Nanobody edits against a helix-turn-helix domain-containing protein

The target was a helix-turn-helix domain-containing protein from Gammaproteobacteria: MLTSQSTELATLKAEIAAQIAAQLGFNPETPPVNVDDKSAAAVLGVQKSTLSVWRSLGRYNLPYVKIGRSVKYRISDLAEFIANRTASNTGEAN

The starting nanobody, numbered sequentially along its chain, was: QVQLQESGGGLVQAGGSLRLSCAASGRTDSIEYMGWFRQAPGKEREFVAAINWSSGRTYDADSVKGRFAISRDNAKNTVYLQMNSLKPEDTAVYYCAAELKSPLQSLPDEFKYWGQGTQVTVSS

Folding the sequences together gives this model.
């Protein structure tokens, strides 16, 4: 079984994933696995070009998937990214 | 505190080449990255290429990989974008941008200084 802290983090990630789906107009019960980079940028509050810089320069370790010429982000990975920063107290340059 | 001036844009036929230049002035010793972005009418701004100022390491967007090359001349505080095998879809305003070294805790690193842009038009 997961620890209490792991369970809390998993719950937070699931909540954020549902919020992302709702923000993007999807049914949170059946969201798509992936969203495009424009949607991911909107979710994170950055420009699409900012995500392209992060991918090209290797910043912040936000996972993405290339499908042909398209770049996609998993909603679960976006949720994890946000969840980790929501609780941050030492995750940034101290 | 950094000023950027692009040049070298213009009209070119498909398959042709152009070289863009961007001269930096002001507090250029604080630059960490120089880069190129572009924006076509009705589209969002797109990352094209960047160069780490101290190491010379380059980064290219997939859409231009193999066709465009960023380079620098440190003595002139200038970056270049060599654009080869140009296509009509490369038509855009091209912007030079600079990202400064982050000496303190800050929000995500990003390009904060921008030139006015230079038009590149690729005709068929």
């Amino acid at each position: 079984m997961l620890t209490s802290q792991s369970t809390e983090l998993a719950t937070l990630k699931a909540e954020i994933a549902a919020q992302i789906a709702a923000q993007l107009g999807f049914n949170p019960e059946t969201p798509p696995v992936n969203v495009d980079d424009k949607s991911a940028a909107a979710v994170l509050g950055v420009q699409k070009s900012t995500l392209s810089v992060w991918r090209s320069l290797g910043r912040y370790n936000l996972p993405y998937v290339k499908i042909g010429r398209s770049v996609k982000y998993r909603i679960s990975d976006l949720a994890e990214f946000i969840a980790n920063r929501t609780a941050s107290n030492t995750g940034e340059a101290n | 505190q950094v000023q950027l001036q692009e040049s070298g844009g213009g009209l070119v036929q498909a398959g042709g080449s152009l070289r863009l230049s961007c001269a930096a002035s002001g507090r250029t010793d604080s630059i960490e990255y120089m880069g190129w972005f572009r924006q076509a009418p009705g589209k969002e701004r797109e990352f094209v290429a960047a160069i780490n100022w101290s190491s010379g390491r380059t980064y290219d967007a997939d859409s231009v990989k193999g066709r465009f090359a960023i380079s620098r001349d440190n003595a002139k505080n200038t970056v270049y974008l060599q654009m080869n095998s140009l296509k009509p879809e490369d038509t855009a305003v091209y912007y030079c941008a600079a990202e400064l070294k982050s000496p303190l805790q800050s929000l995500p690193d990003e390009f904060k200084y921008w030139g006015q842009g230079t038009q590149v038009t690729v005709s068929s």

All structures and binding outcomes here were computed rather than measured.

The first variant, Y33H with Y59L, yielded a binder predicted to grip the target far less firmly than the starting design, which remained the template for further edits. Binder Y33 in CDR1 had rested against target L57, and binder Y59 in CDR2 against target S56 and L57. The variant could not be placed on the target with confidence. Smaller side chains may have covered this stretch of helix less well.

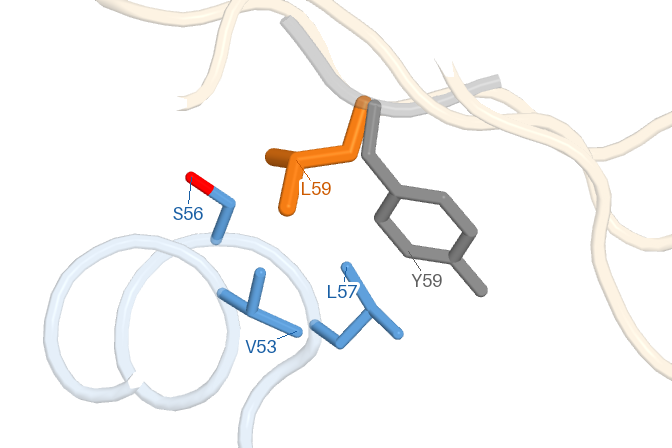
Y59L near target V53, S56 and L57, with the variant laid onto the template's pose, the old side chain gray, the new one orange and target residues blue. Here and below, any dashes link polar atoms that lie close in one sampled model; the description keeps to bonds found in a majority of the models.

With Y33S and Y59E, the binder appeared in the prediction to bind far less tightly than the template. No reliable pose emerged. A small polar residue and a charged one replaced the rings beside target L57, and both were probably poor partners for a nonpolar leucine.

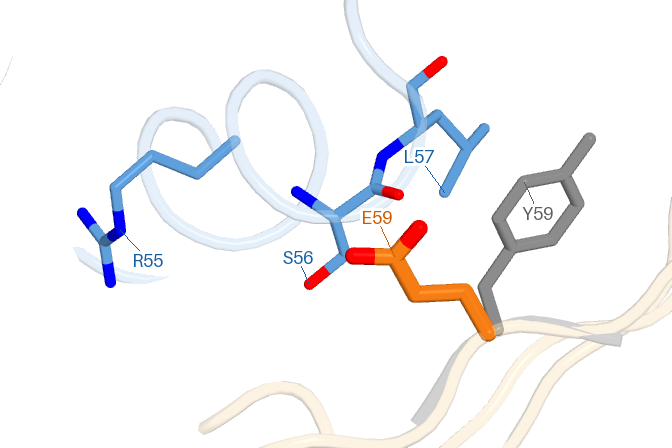
Y59E near target R55, S56 and L57, with the variant laid onto the template's pose.

The computed verdict on R57G with Q105N was that the pair was about inconsequential, and the template was kept. Binder positions 57 in CDR2 and 105 in CDR3 made no lasting contact with the target before or after, which fit the lack of an effect.

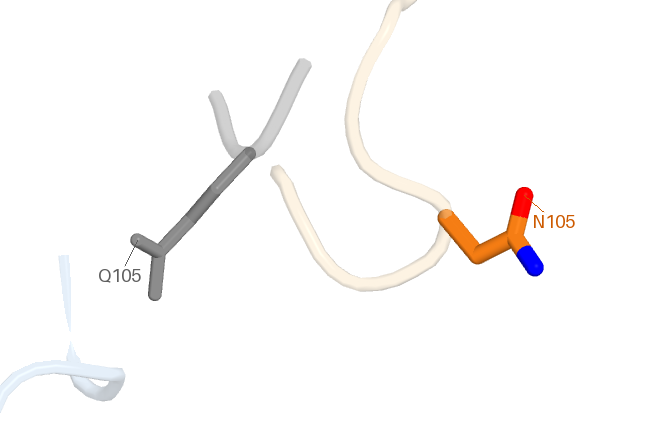
Q105N, with the template laid onto the new pose and no target residue near enough to draw.

For D109G with F111N, both in CDR3, the call was that predicted binding was sharply down. Binder D109 had made a backbone hydrogen bond to target Y60, and binder F111 had lain against target V53. The variant's placement was uncertain. Glycine may have loosened the loop, and asparagine offered little nonpolar surface to the valine, but the two effects could not be separated.

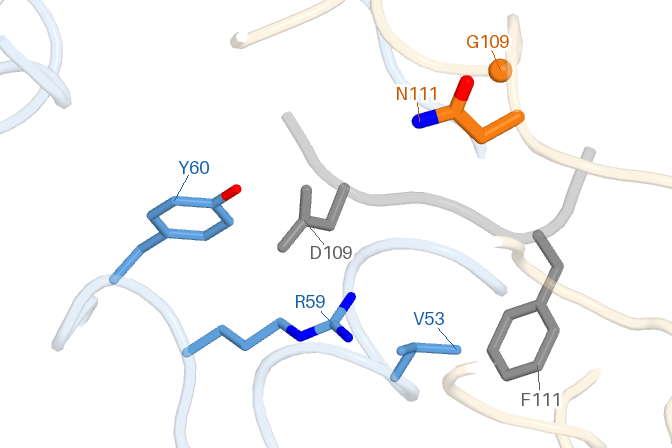
D109G and F111N near target V53, R59 and Y60, with the variant laid onto the template's pose.

When it came to A50S with D109T, modelled binding got much worse. Binder A50 in CDR2 had only grazed target L57, and the new contacts could not be established. Serine may have put a hydroxyl too near that leucine, or branched threonine may have shifted the CDR3 backbone away from its hydrogen bond with target Y60.

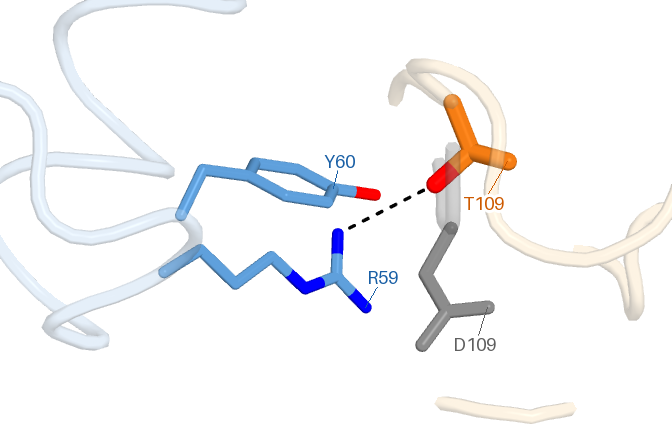
D109T near target R59 and Y60.

Predicted binding strength for the Y59F and D109Y variant seemed far lower than for the template. It had no trustworthy pose. Phenylalanine kept the ring that had met target S56 and L57, losing only a hydroxyl, while tyrosine added bulk and removed a charge near target Y60. The latter was the larger chemical change, though either could have been responsible.

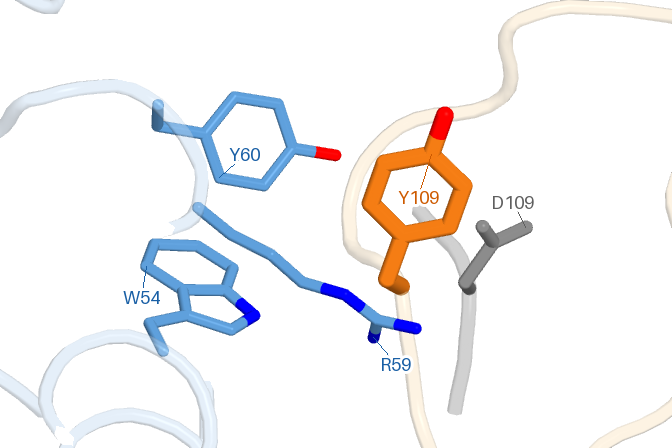
D109Y near target W54, R59 and Y60.

Q105V with D109E yielded a binder expected to grip less firmly than the template, though the drop was smaller than in the earlier D109 variants. Binder Q105 had no stable contact to lose, and the variant's pose was unresolved. Keeping a negative charge at binder position 109, near target R59 and Y60, may have softened the loss, but the accompanying edits also differed.

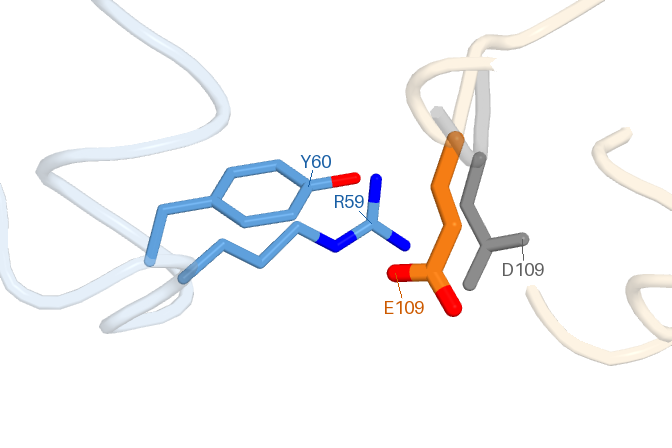
D109E near target R59 and Y60.

With Y59L and F111I, the modelled binder appeared to bind much less tightly. The old rings had covered target S56, L57 and V53, and no dependable arrangement was found for their replacements. Both new side chains were hydrophobic, suggesting that size or aromatic shape also mattered in at least one position.

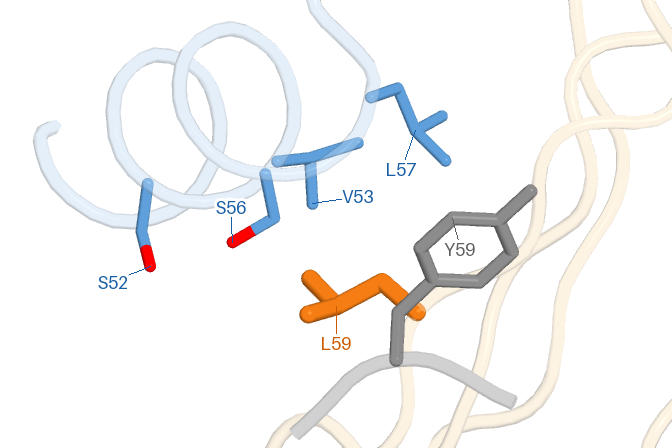
Y59L near target S52, V53, S56 and L57.

The predicted verdict on Y33F with F111K was strongly detrimental. Phenylalanine preserved the ring that had touched target L57, whereas lysine brought a charge to the position facing target V53. Burying that charge would plausibly be costly, but the pose was too uncertain to confirm this, and neither edit was tried alone.

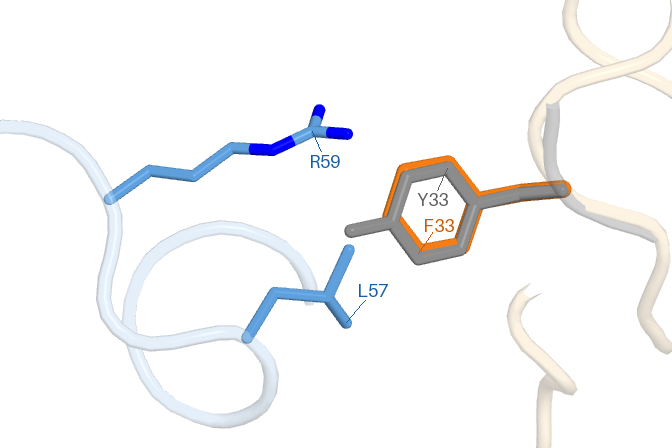
Y33F near target L57 and R59, with the variant laid onto the template's pose.

The call for E99D with Q105W, both in CDR3, was that computed binding was far down. Binder E99 had formed a salt bridge with target R59, and the variant settled into no clear pose. Aspartate, one carbon shorter, may have fallen short of the arginine, or the bulky tryptophan may have disturbed the loop.

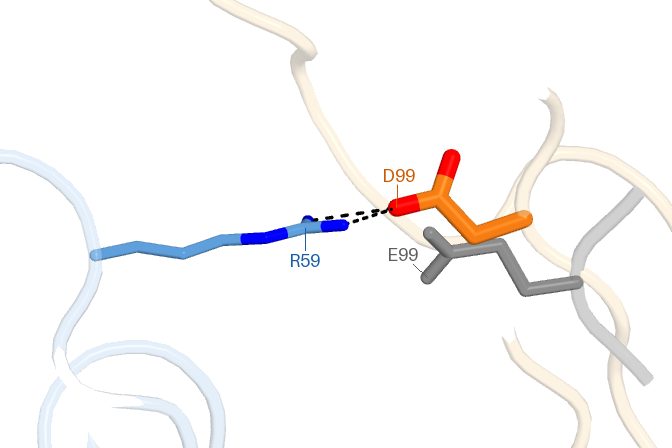
E99D near target R59.

As for Q105P with F111L, predicted binding got much worse. Its contacts could not be read reliably. Leucine may have fitted target V53 less well than the phenylalanine ring had, while proline could have bent CDR3 unfavorably even from a position without a regular target contact.

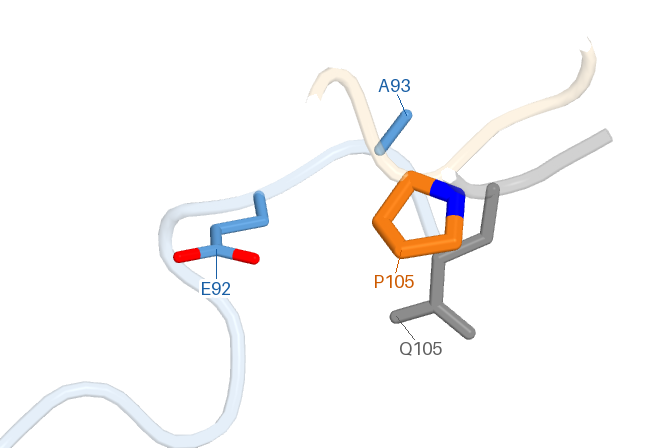
Q105P near target E92 and A93, with the variant laid onto the template's pose.

Computed binding strength for the L104R and L107P variant seemed higher than for the template, and it became the new template. Neither CDR3 position touched the target consistently before or after, and binder Y59 lost its contact with target S56, so the contacts did not explain the gain. One possibility was that proline stiffened the loop in a useful shape.

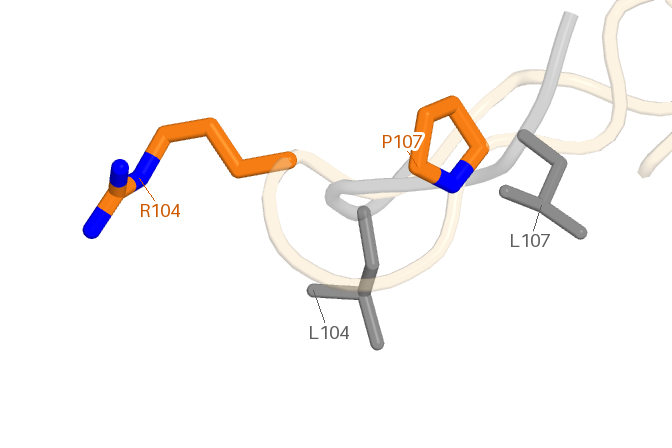
L107P and L104R, with no target residue near enough to draw.

N52R in CDR2 with P108E in CDR3 yielded a binder predicted to grip far more firmly than the template, and both edits were carried forward. Binder P108 had touched target W54 in the starting design, but neither edited position held a steady contact in the template or this variant. Elsewhere, binder framework residue F47 gained packing against target L57, and binder Q105 against target R59 and Y60. The benefit may therefore have been indirect, through a shift in how the binder sat, and could not be assigned to either edit.

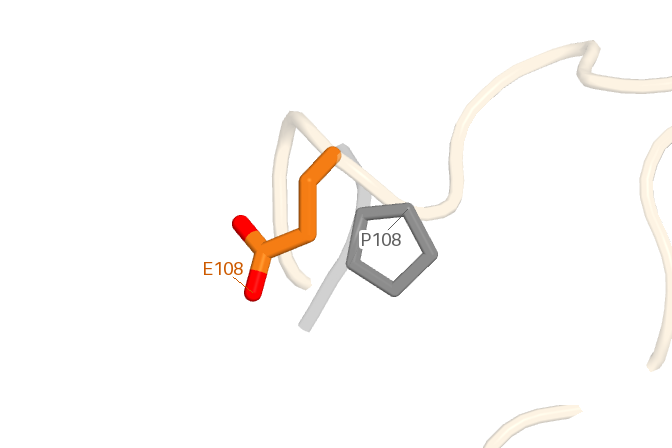
P108E, with no target residue near enough to draw.

With E99Q and Q105M, the binder appeared in the prediction to bind less tightly than this new template. At binder position 99, the salt bridge to target R59 became a hydrogen bond. Binder M105 still lay against target R59 but lacked the glutamine's contact with target Y60. Weaker charge attraction, reduced packing or both probably accounted for the decline.

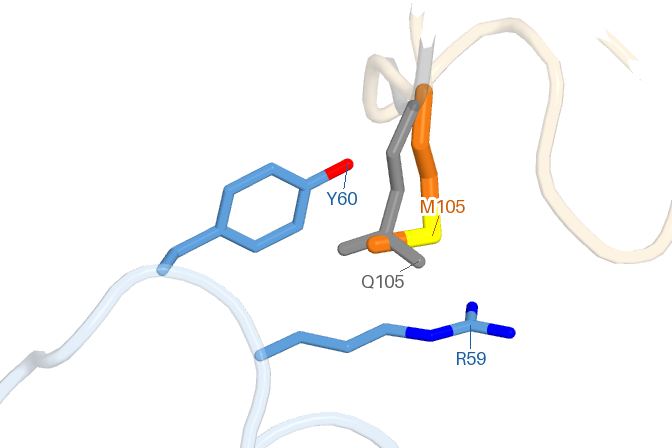
Q105M near target R59 and Y60.

The modelled verdict on Y59W with Q105D was strongly detrimental. Binder W59 kept the contact with target L57, but binder D105 no longer engaged target R59 or Y60. Target Y60 also lost two contacts present in the template, a backbone hydrogen bond with binder S106 and packing with binder P107. Meanwhile binder R104 came close to the likewise positive target R59. This pointed to a rearranged CDR3, without ruling out a cost from the tryptophan.

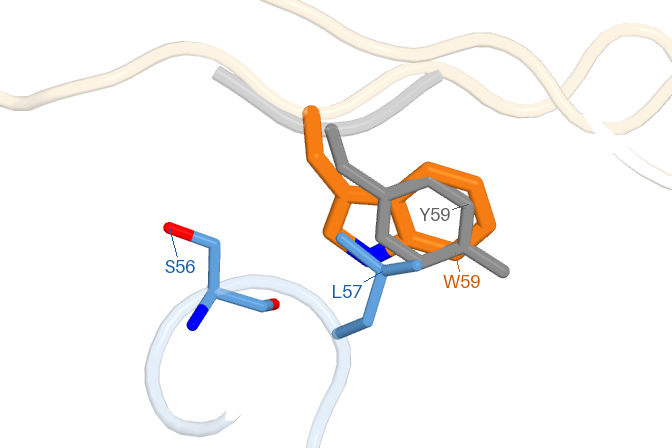
Y59W near target S56 and L57.

For Q105W with F111V, the call was that expected binding was steeply down. The variant could not be positioned reliably. Tryptophan may have been too large for the glutamine's place against target R59 and Y60, and valine too small to replace the ring against target V53.

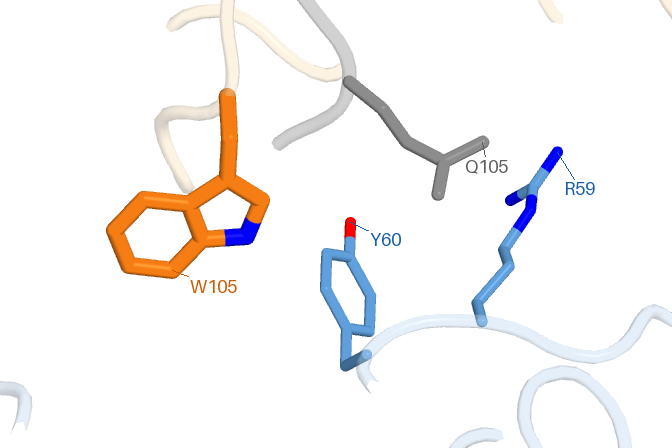
Q105W near target R59 and Y60, with the variant laid onto the template's pose.

The best design carried N52R, L104R, L107P and P108E and was predicted to bind far better than the start, with moderate confidence in its interface: QVQLQESGGGLVQAGGSLRLSCAASGRTDSIEYMGWFRQAPGKEREFVAAIRWSSGRTYDADSVKGRFAISRDNAKNTVYLQMNSLKPEDTAVYYCAAELKSPRQSPEDEFKYWGQGTQVTVSS

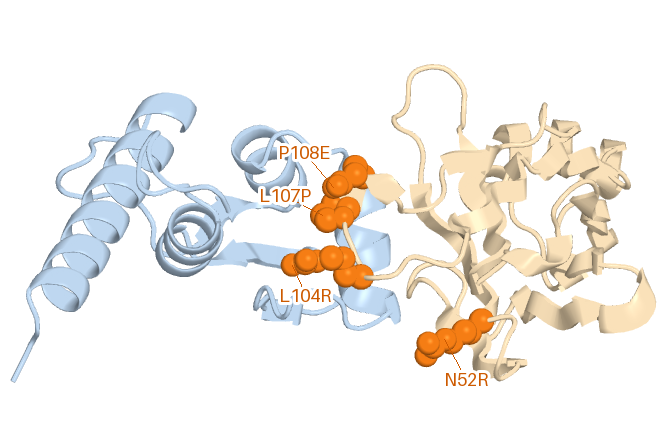
The whole final complex, with the target pale blue, the binder pale orange and side chains that differ from the start as orange spheres.

The predictions favored aromatic binder side chains over the target's helical patch: Y33 and Y59 against target L57, F111 against target V53, F37 against target S49 and V53, and F47 across target S52, V53, S56 and L57. Polar partners completed that surface, with binder R45 hydrogen bonding to target Q47 and binder D62 forming a salt bridge with target K66. The framework positions 37, 45, 47 and 62 were never edited, so their importance was inferred from contacts alone.

Around target W54, R59 and Y60, the predictions favored a closely fitted CDR3 with acidic partners for the arginine. Binder E99 and E110 formed salt bridges with target R59, and E110 also hydrogen bonded to target W54 and Y60. Binder Q105 lay against target R59 and Y60, binder S106 made a backbone hydrogen bond to target Y60, and binder P107 met both target rings. Although edits always came in pairs, the predictions argued against replacing binder Y33, Y59, E99, D109 or F111, or changing Q105 once it was engaged. The predicted gains came from editing positions that had no steady target contact at the time.